Designing a helical minibinder against a bacterial HEAT repeat protein

The site on this bacterial HEAT repeat domain-containing protein posed a mixed chemical problem. Small hydrophobic patches lay among acidic and basic side chains, so a binder had to cover the greasy surface while accommodating charges of both signs. All structures, and all judgments that binding rose, fell or held, were computed rather than measured.

Target sequence: MFRTTSHDSALEKEEVLYRQLGSLDAEQVAVALLELSRGDVNLERAAATCLQYLNDEDRCVRQCAVNSLTVLARRGAPLDLRATIYTLQRISMNGDDLNGSIPDALVVLQGIHLSRERWVQPLQDDYA

Starting 64-residue binder: MSREKEIYKFILRQVRPIKKILRRLIKDNKENRGDPEIGELLFEAFSILDDLEVETQIEILRSN

Co-folded model of the target and the binder:
Amino acid sequence: MFRTTSHDSALEKEEVLYRQLGSLDAEQVAVALLELSRGDVNLERAAATCLQYLNDEDRCVRQCAVNSLTVLARRGAPLDLRATIYTLQRISMNGDDLNGSIPDALVVLQGIHLSRERWVQPLQDDYA
Amino acid sequence: MSREKEIYKFILRQVRPIKKILRRLIKDNKENRGDPEIGELLFEAFSILDDLEVETQIEILRSN
């Protein structure tokens, strides 16, 4: 049950999430990032937003940005996969894999990357 | 802390080790030239747990 019209409700919900990202409360920012990953939102914008929060000062925000980015990638969000993988590897090398979130993200992003490269198998390559 | 938040925290504590196991299995399957269909099933299971982790994190954070 929704309390608003379906089309306007989705746009209003998306706008609320971006306003919530401006909160001084890190937990509110983290929740908004996670909600972007499952919401009826612009996937390109959502993924770009998560990339910005990979450098946030708050560790929970960084972890949720990684988790959200991973889900968005699986939903087909357009990403520079090579650059994104490189960025995550650099963060991990600096000593914090964010409770396994970075290795998890790398599994997903590298799996998508290989499918798009069409270097392994004809059917898999045709699918990508 | 509410009983619901403790349940979500317990779920998260289970999901993360299972994802670690699945990461290893995915890597081993690829490196050992294993059955690609098994690799796809492992990735599907991993993806379900990714989604569960996000849902669980939202519930934990909203319970604060």

From the binder's first helix, Lys19 and Arg23 formed salt bridges with target Asp104. Along its second helix, Phe43 and Phe46 covered the target's Val107/Val108 patch, while Val54, Ile58 and Leu61 lay along the surface around target Val31 and Leu34. Each variant was compared with the parent sequence, meaning the best design up to that point.

Taken as a whole, the p.Ser47Arg/p.Glu55Asn/p.Ile58Val variant was predicted to bind about as tightly as the parent sequence, which was retained. Binder Asn55 replaced a salt bridge to target Arg38 with a hydrogen bond, and Val58 kept isoleucine's partners. Arg47 lay against target Arg74 without the earlier backbone hydrogen bond. New contacts with target Asn67 may have offset these losses.

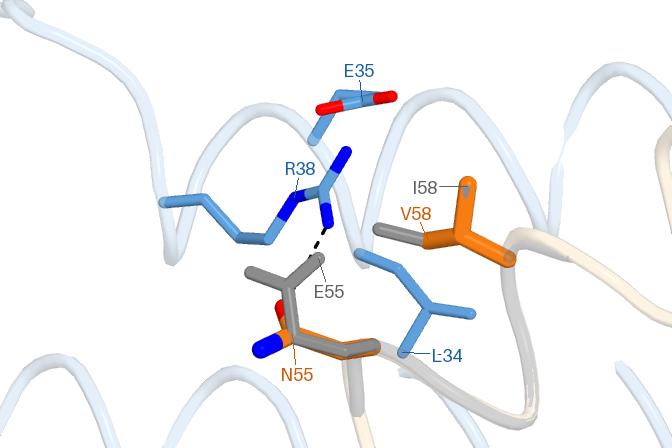
Binder p.Ile58Val/p.Glu55Asn near target Leu34, Glu35 and Arg38, with old side chains gray, new ones orange and target residues blue. Dashes in these pictures mark polar contacts in a single prediction; the text goes by what most predictions agree on, which may be fewer bonds.

The computed binding call for p.Ile58Val/p.Arg62Pro was a large loss. Binder position 62 exchanged its salt bridge with target Glu35 for contact with target Glu27, and Val58 also lost Glu35. Since valine had just been tolerated, suspicion fell on proline, which lacks a backbone NH and may have distorted the end of the second helix.

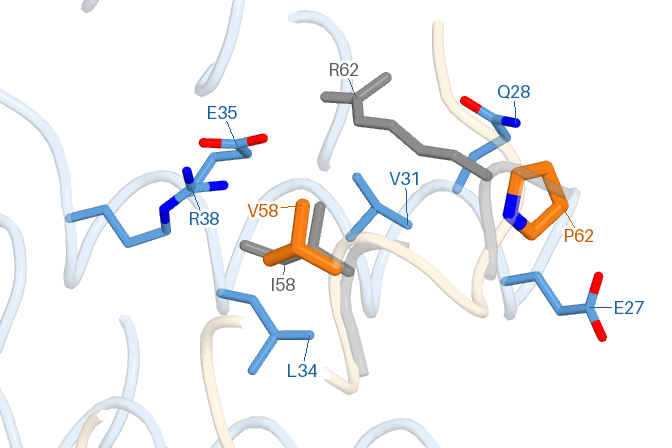
Binder p.Ile58Val/p.Arg62Pro near target Glu27, Leu34, Glu35 and Arg38.

Predicted binding after p.Glu40Gln/p.Leu61Asp was far weaker. The complex could not be modelled reliably, so the new contacts were unknown. Binder Glu40 had been peripheral, whereas Leu61 had rested against target Glu27, Ala30 and Val31. A carboxylate would plausibly suit neither that nonpolar surface nor its acidic neighbor.

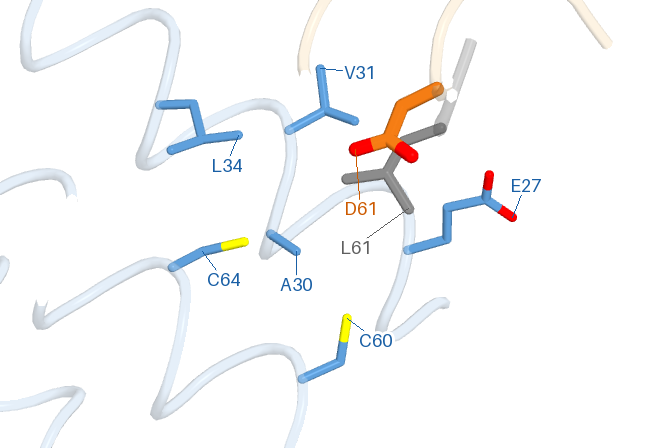
Binder p.Leu61Asp with target Glu27, Ala30 and Val31.

The bottom line on p.Arg23Glu/p.Lys30Arg was poorer predicted binding. Binder Glu23 still touched target Pro103 and Val107, but put a negative charge beside Asp104, arginine's former salt bridge partner. That reversal probably outweighed a new hydrogen bond from binder Arg30 to the backbone of target Val107.

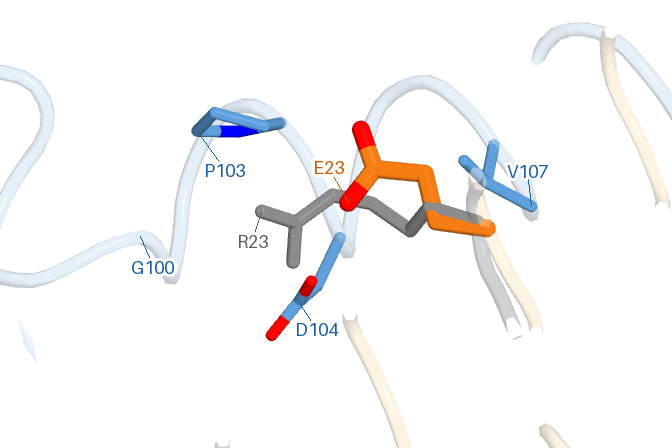
Binder p.Arg23Glu near target Pro103, Asp104 and Val107.

As a set, p.Arg23Ile/p.Gln57Asn/p.Leu61Met was expected to bind much less tightly than the parent sequence. Binder Ile23 kept target Val107 but could not pair with Asp104. The shorter Asn57 lost the hydrogen bond to target Asn67, and Met61 shifted from target Glu27 toward Leu34. The missing polar links offered a likely explanation, though their costs could not be separated.

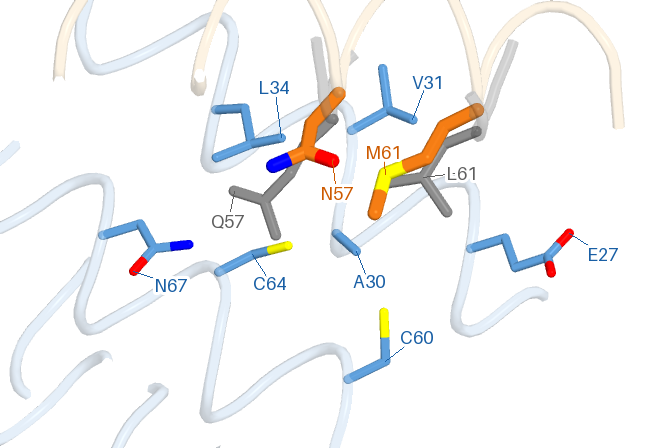
Binder p.Leu61Met/p.Gln57Asn near target Ala30, Val31, Leu34 and Asn67.

For p.Lys19Val/p.Phe46Leu, the modelled binding call was a large loss. Binder Val19 still touched target Asp104 but had no charge to offer it. Leu46 only grazed target Asp104, Val107 and Val108, which the phenyl ring had covered. Both helices thus appeared to loosen around the same aspartate.

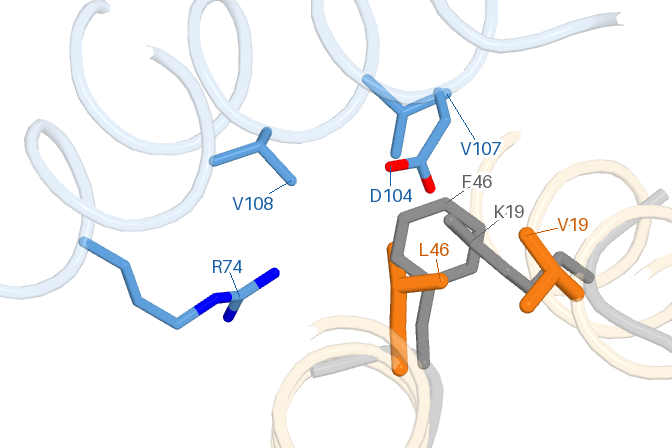
Binder p.Phe46Leu/p.Lys19Val near target Asp104, Val107 and Val108.

Binding after p.Asp51Glu/p.Arg62Phe was computed to be much weaker. Binder Glu51 kept aspartate's charge but lost its salt bridge to target Arg74, suggesting that side-chain length mattered. Phe62 settled against target Val31 in place of arginine's pairing with Glu35, and binder Ile58 lost contact with that glutamate too.

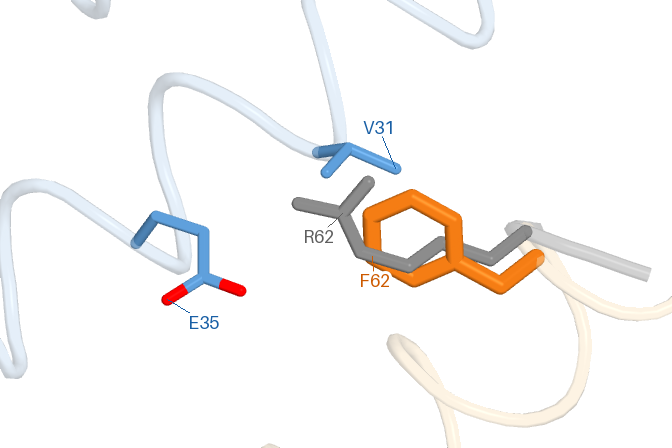
Binder p.Arg62Phe near target Val31 and Glu35.

The verdict on p.Arg23Asn/p.Phe46Tyr was far poorer predicted binding. Binder Asn23 gave up the salt bridge to target Asp104, keeping only Val107. Tyr46 retained target Val108 but left Asp104 and Val107 for Arg74. Lost charge pairing, a hydroxyl unsuited to the valine patch, or both could have been responsible.

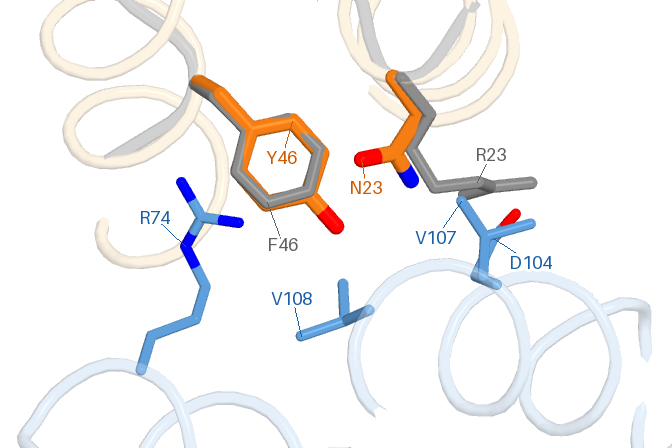
Binder p.Arg23Asn/p.Phe46Tyr near target Arg74, Asp104, Val107 and Val108, with the old binder overlaid on the new pose.

Taken together, p.Phe43Met/p.Asp50Thr was predicted to bind more tightly than the parent sequence. The binder's flexible Met43 reached target Val107 as well as Val108. Thr50 surrendered a salt bridge to target Arg74 but removed a negative charge near target Asp104, and binder Ile26 joined in against Val107. Better packing or reduced repulsion could have explained the gain, and both substitutions were carried forward.

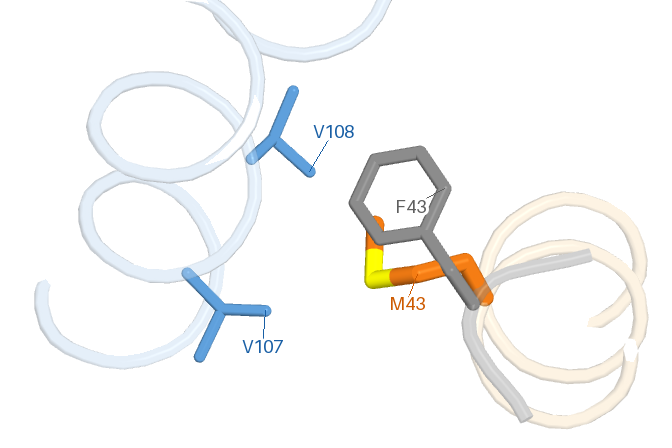
Binder p.Phe43Met near target Val107 and Val108.

The predicted binding call for p.Ser47Gly/p.Arg62Lys/p.Asn64Pro was essentially no change, so the parent sequence stayed. Binder Lys62 preserved the salt bridge to target Glu35, Gly47 only brushed target Arg74, and Pro64 lost the hydrogen bond to target Glu27. That terminal bond seemed to contribute little, as is common at mobile chain ends.

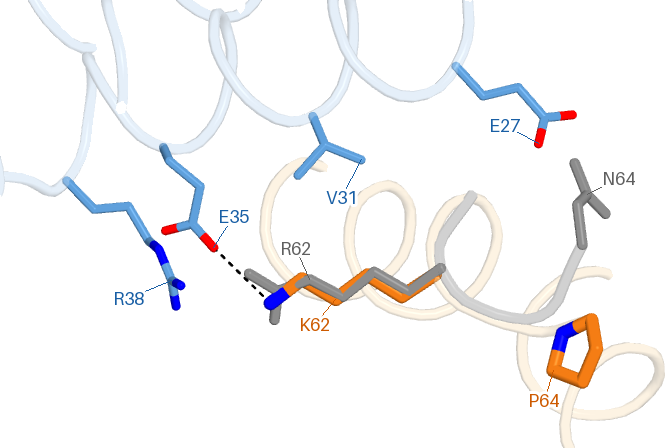
Binder p.Arg62Lys/p.Asn64Pro near target Glu27 and Glu35.

Modelled binding after p.Phe46Tyr/p.Ile58Phe was far weaker. No trustworthy bound arrangement emerged, leaving no new contacts to interpret. Binder Phe46 had sat against target Asp104 and Val108, and Ile58 against target Leu34, Glu35 and Arg38. Enlarging either side chain may have kept the second helix from seating.

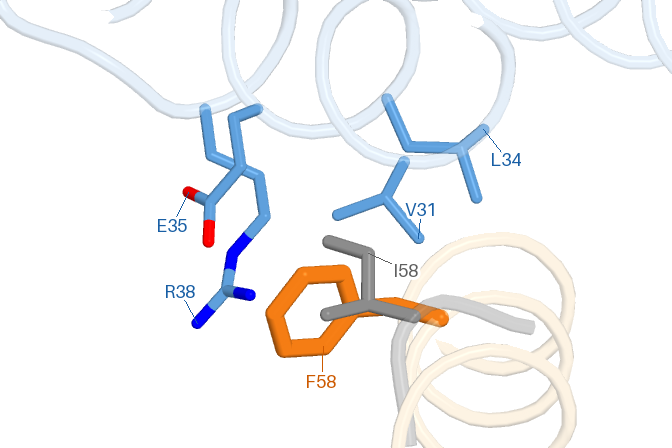
Binder p.Ile58Phe with target Leu34, Glu35 and Arg38.

The upshot of p.Phe46Val/p.Ser47Gly/p.Ile48Lys was improved predicted binding. Binder Val46 added target Val107 to its contacts with Asp104 and Val108, and the Gly47 backbone hydrogen-bonded to target Arg74. Binder Met43 moved from target Val108 toward Leu114, Glu40 paired with target Arg118, and Arg16 reached target Asn99. Smaller side chains may have let the helix settle better, despite Lys48 bringing a like charge near target Arg74. All three substitutions entered the parent sequence.

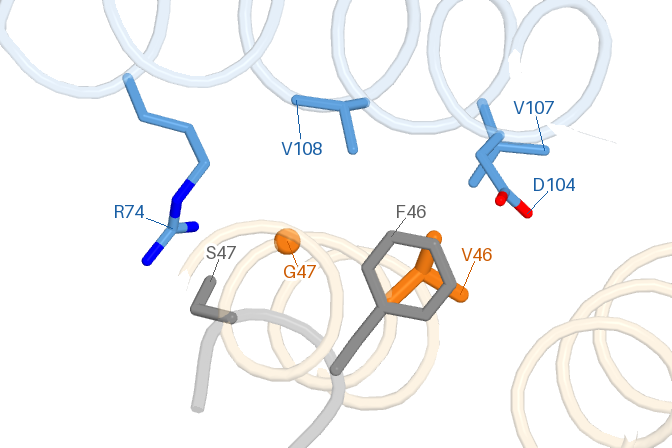
Binder p.Phe46Val/p.Ser47Gly near target Arg74, Asp104, Val107 and Val108.

As a pair, p.Met43Glu/p.Arg62Ala was expected to bind about as tightly as the parent sequence, and was not adopted. Binder Glu43 kept target Val107 while losing Gln110 and Leu114. Ala62 abandoned the salt bridge to target Glu35, but also removed a positive charge near target Arg38, so those effects may have cancelled.

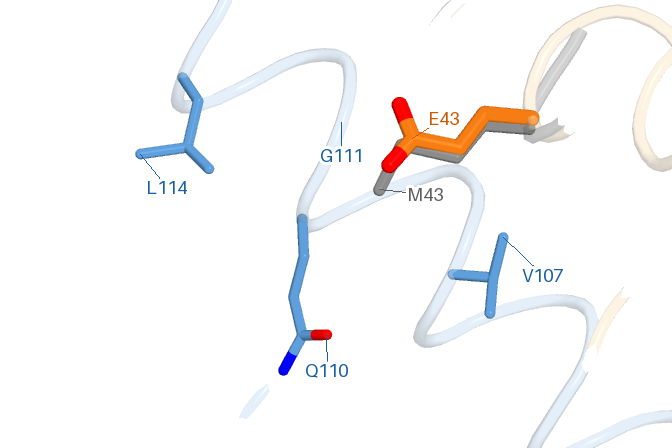
Binder p.Met43Glu near target Val107, Gln110 and Leu114.

The computed call on p.Val46Gln/p.Lys48Arg/p.Ile58Val was a loss of binding strength. Binder Gln46 hydrogen-bonded to target Asp104 but no longer covered Val107 and Val108, probably a poor exchange on a greasy patch. Arg48 scarcely met target Arg74, Val58 lost target Arg38, and binder Glu40 parted from target Arg118.

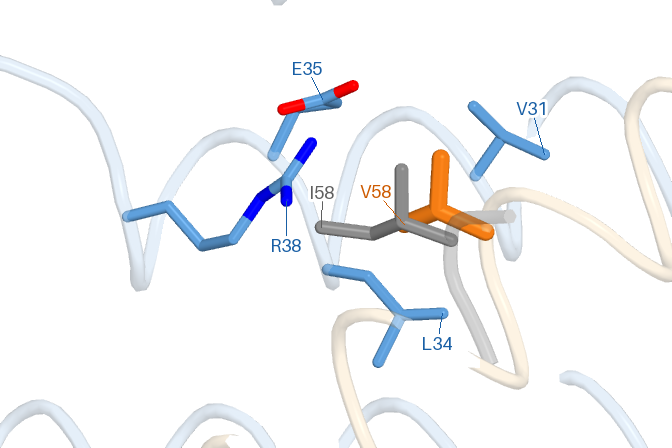
Binder p.Ile58Val near target Leu34, Glu35 and Arg38.

Binding after p.Arg23Tyr/p.Glu44Val/p.Glu55Lys was predicted to be much weaker. Each substitution removed a salt bridge, to target Asp104, Arg74 and Arg38 respectively. Binder Tyr23 still lay against the target, but Val44 made no lasting contact and Lys55 faced target Arg38 with a like charge. Broken charge complementarity was the natural reading.

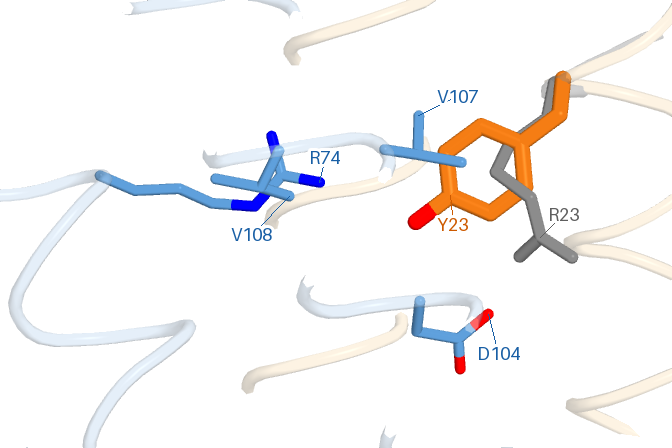
Binder p.Arg23Tyr near target Asp104 and Val107, with the old binder overlaid on the new pose.

The bottom line on p.Lys30Asn/p.Val54Ile/p.Ile58Glu was far poorer modelled binding. Binder Glu58 gained a salt bridge to target Arg38, but left Leu34 and sat beside the target's acidic Glu35. That looked the likeliest cause, since binder position 30 had been marginal and Ile54 kept valine's partners, although its added bulk could also have contributed.

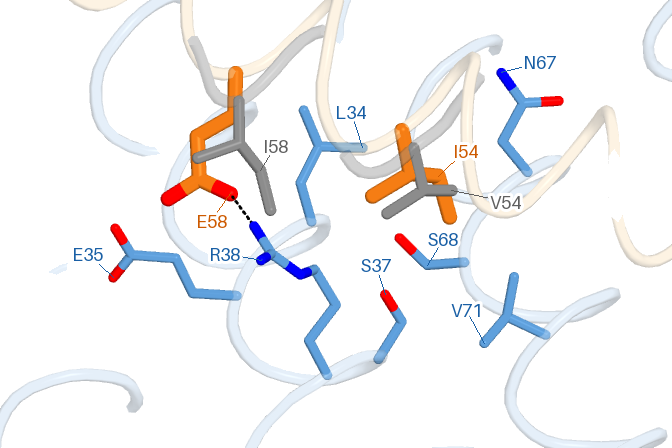
Binder p.Val54Ile/p.Ile58Glu near target Leu34, Glu35, Arg38 and Val71.

Overall, the p.Leu25Met/p.Asn64Pro variant was predicted to bind about as tightly as the parent sequence, which stayed in place. Binder position 25 had no stable target contact with either side chain. Pro64 again gave up the hydrogen bond to target Glu27, supporting the idea that it was dispensable.

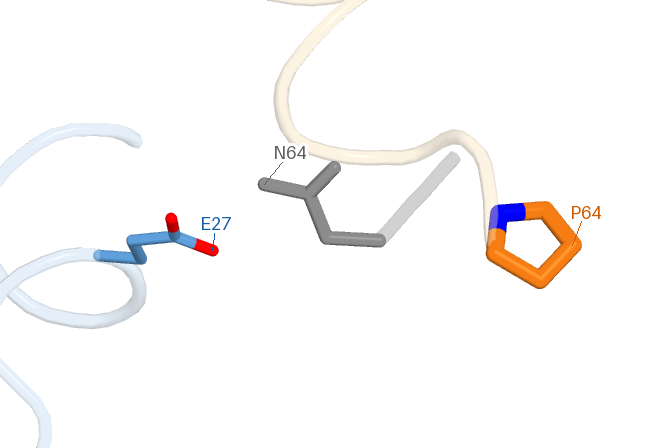
Binder p.Asn64Pro near target Glu27.

For p.Arg16His/p.Gly47Gln, the predicted binding call was a loss. Binder His16 largely withdrew from target Asn99. Gln47 lay against target Arg74 and Val108 without glycine's backbone hydrogen bond, and binder Glu40 and Glu44 lost their salt bridges. Arginine at 47 had been tolerated in the starting background, so any preference for a small residue probably depended on the intervening substitutions.

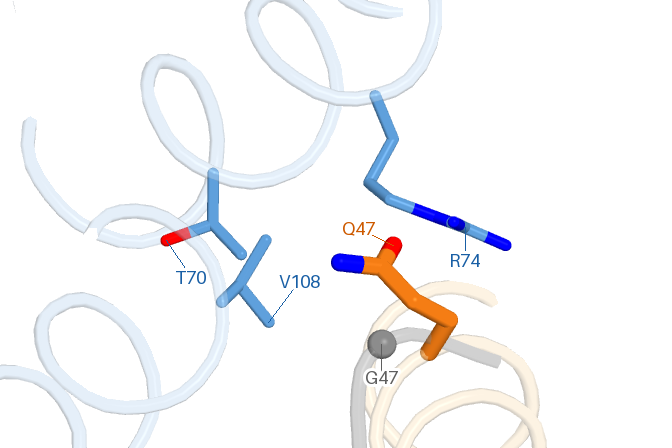
Binder p.Gly47Gln near target Thr70, Arg74 and Val108.

Expected binding after p.Lys19Tyr/p.Glu55Leu was far weaker. Binder Tyr19 still touched target Asp104, and Leu55 still touched target Arg38, but both salt bridges were gone. Covering charged groups without supplying a countercharge probably cost them hydration and returned little.

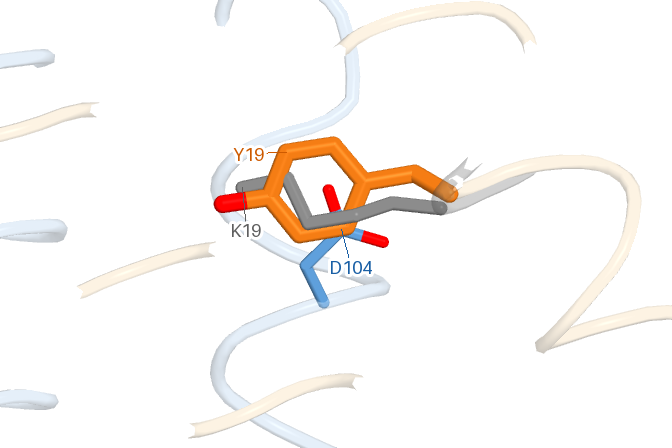
Binder p.Lys19Tyr near target Asp104.

The best design overall carried p.Phe43Met/p.Phe46Val/p.Ser47Gly/p.Ile48Lys/p.Asp50Thr. It was predicted to bind better than the starting design, and its interface was modelled with confidence.

Final sequence: MSREKEIYKFILRQVRPIKKILRRLIKDNKENRGDPEIGELLMEAVGKLTDLEVETQIEILRSN

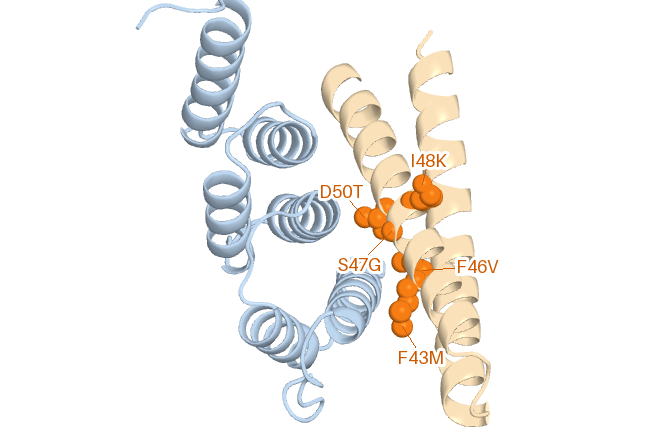
The whole final complex, with the target pale blue, the binder pale orange and side chains that differ from the start as orange spheres.

The predictions favored a binder that matched the target's charges around compact hydrophobic contacts, though substitutions always came in groups and individual preferences remained inferences. On the first helix, that meant positive residues at 19 and 23 facing target Asp104, since every variant replacing either fared worse. On the second, it meant Asp51 opposite target Arg74, a glutamine at 57 long enough to reach target Asn67, and an acid or hydrogen-bond acceptor at 55 opposite target Arg38. Neutral Thr50 and small Gly47 each belonged to an improving combination.

For packing, the predictions favored binder Val46 on the target's Val107/Val108 patch, with Met43 nearby, and aliphatic Val54, Ile58 and Leu61 along the surface around target Leu34 and Val31. Binder positions 25, 43 and 64 allowed some latitude, and 62 accepted lysine or alanine. The choices to avoid, judging by the variants that contained them, were acids at 23, 58 or 61, lysine or leucine at 55, tyrosine, glutamine or leucine at 46, phenylalanine at 58, and proline or phenylalanine at 62.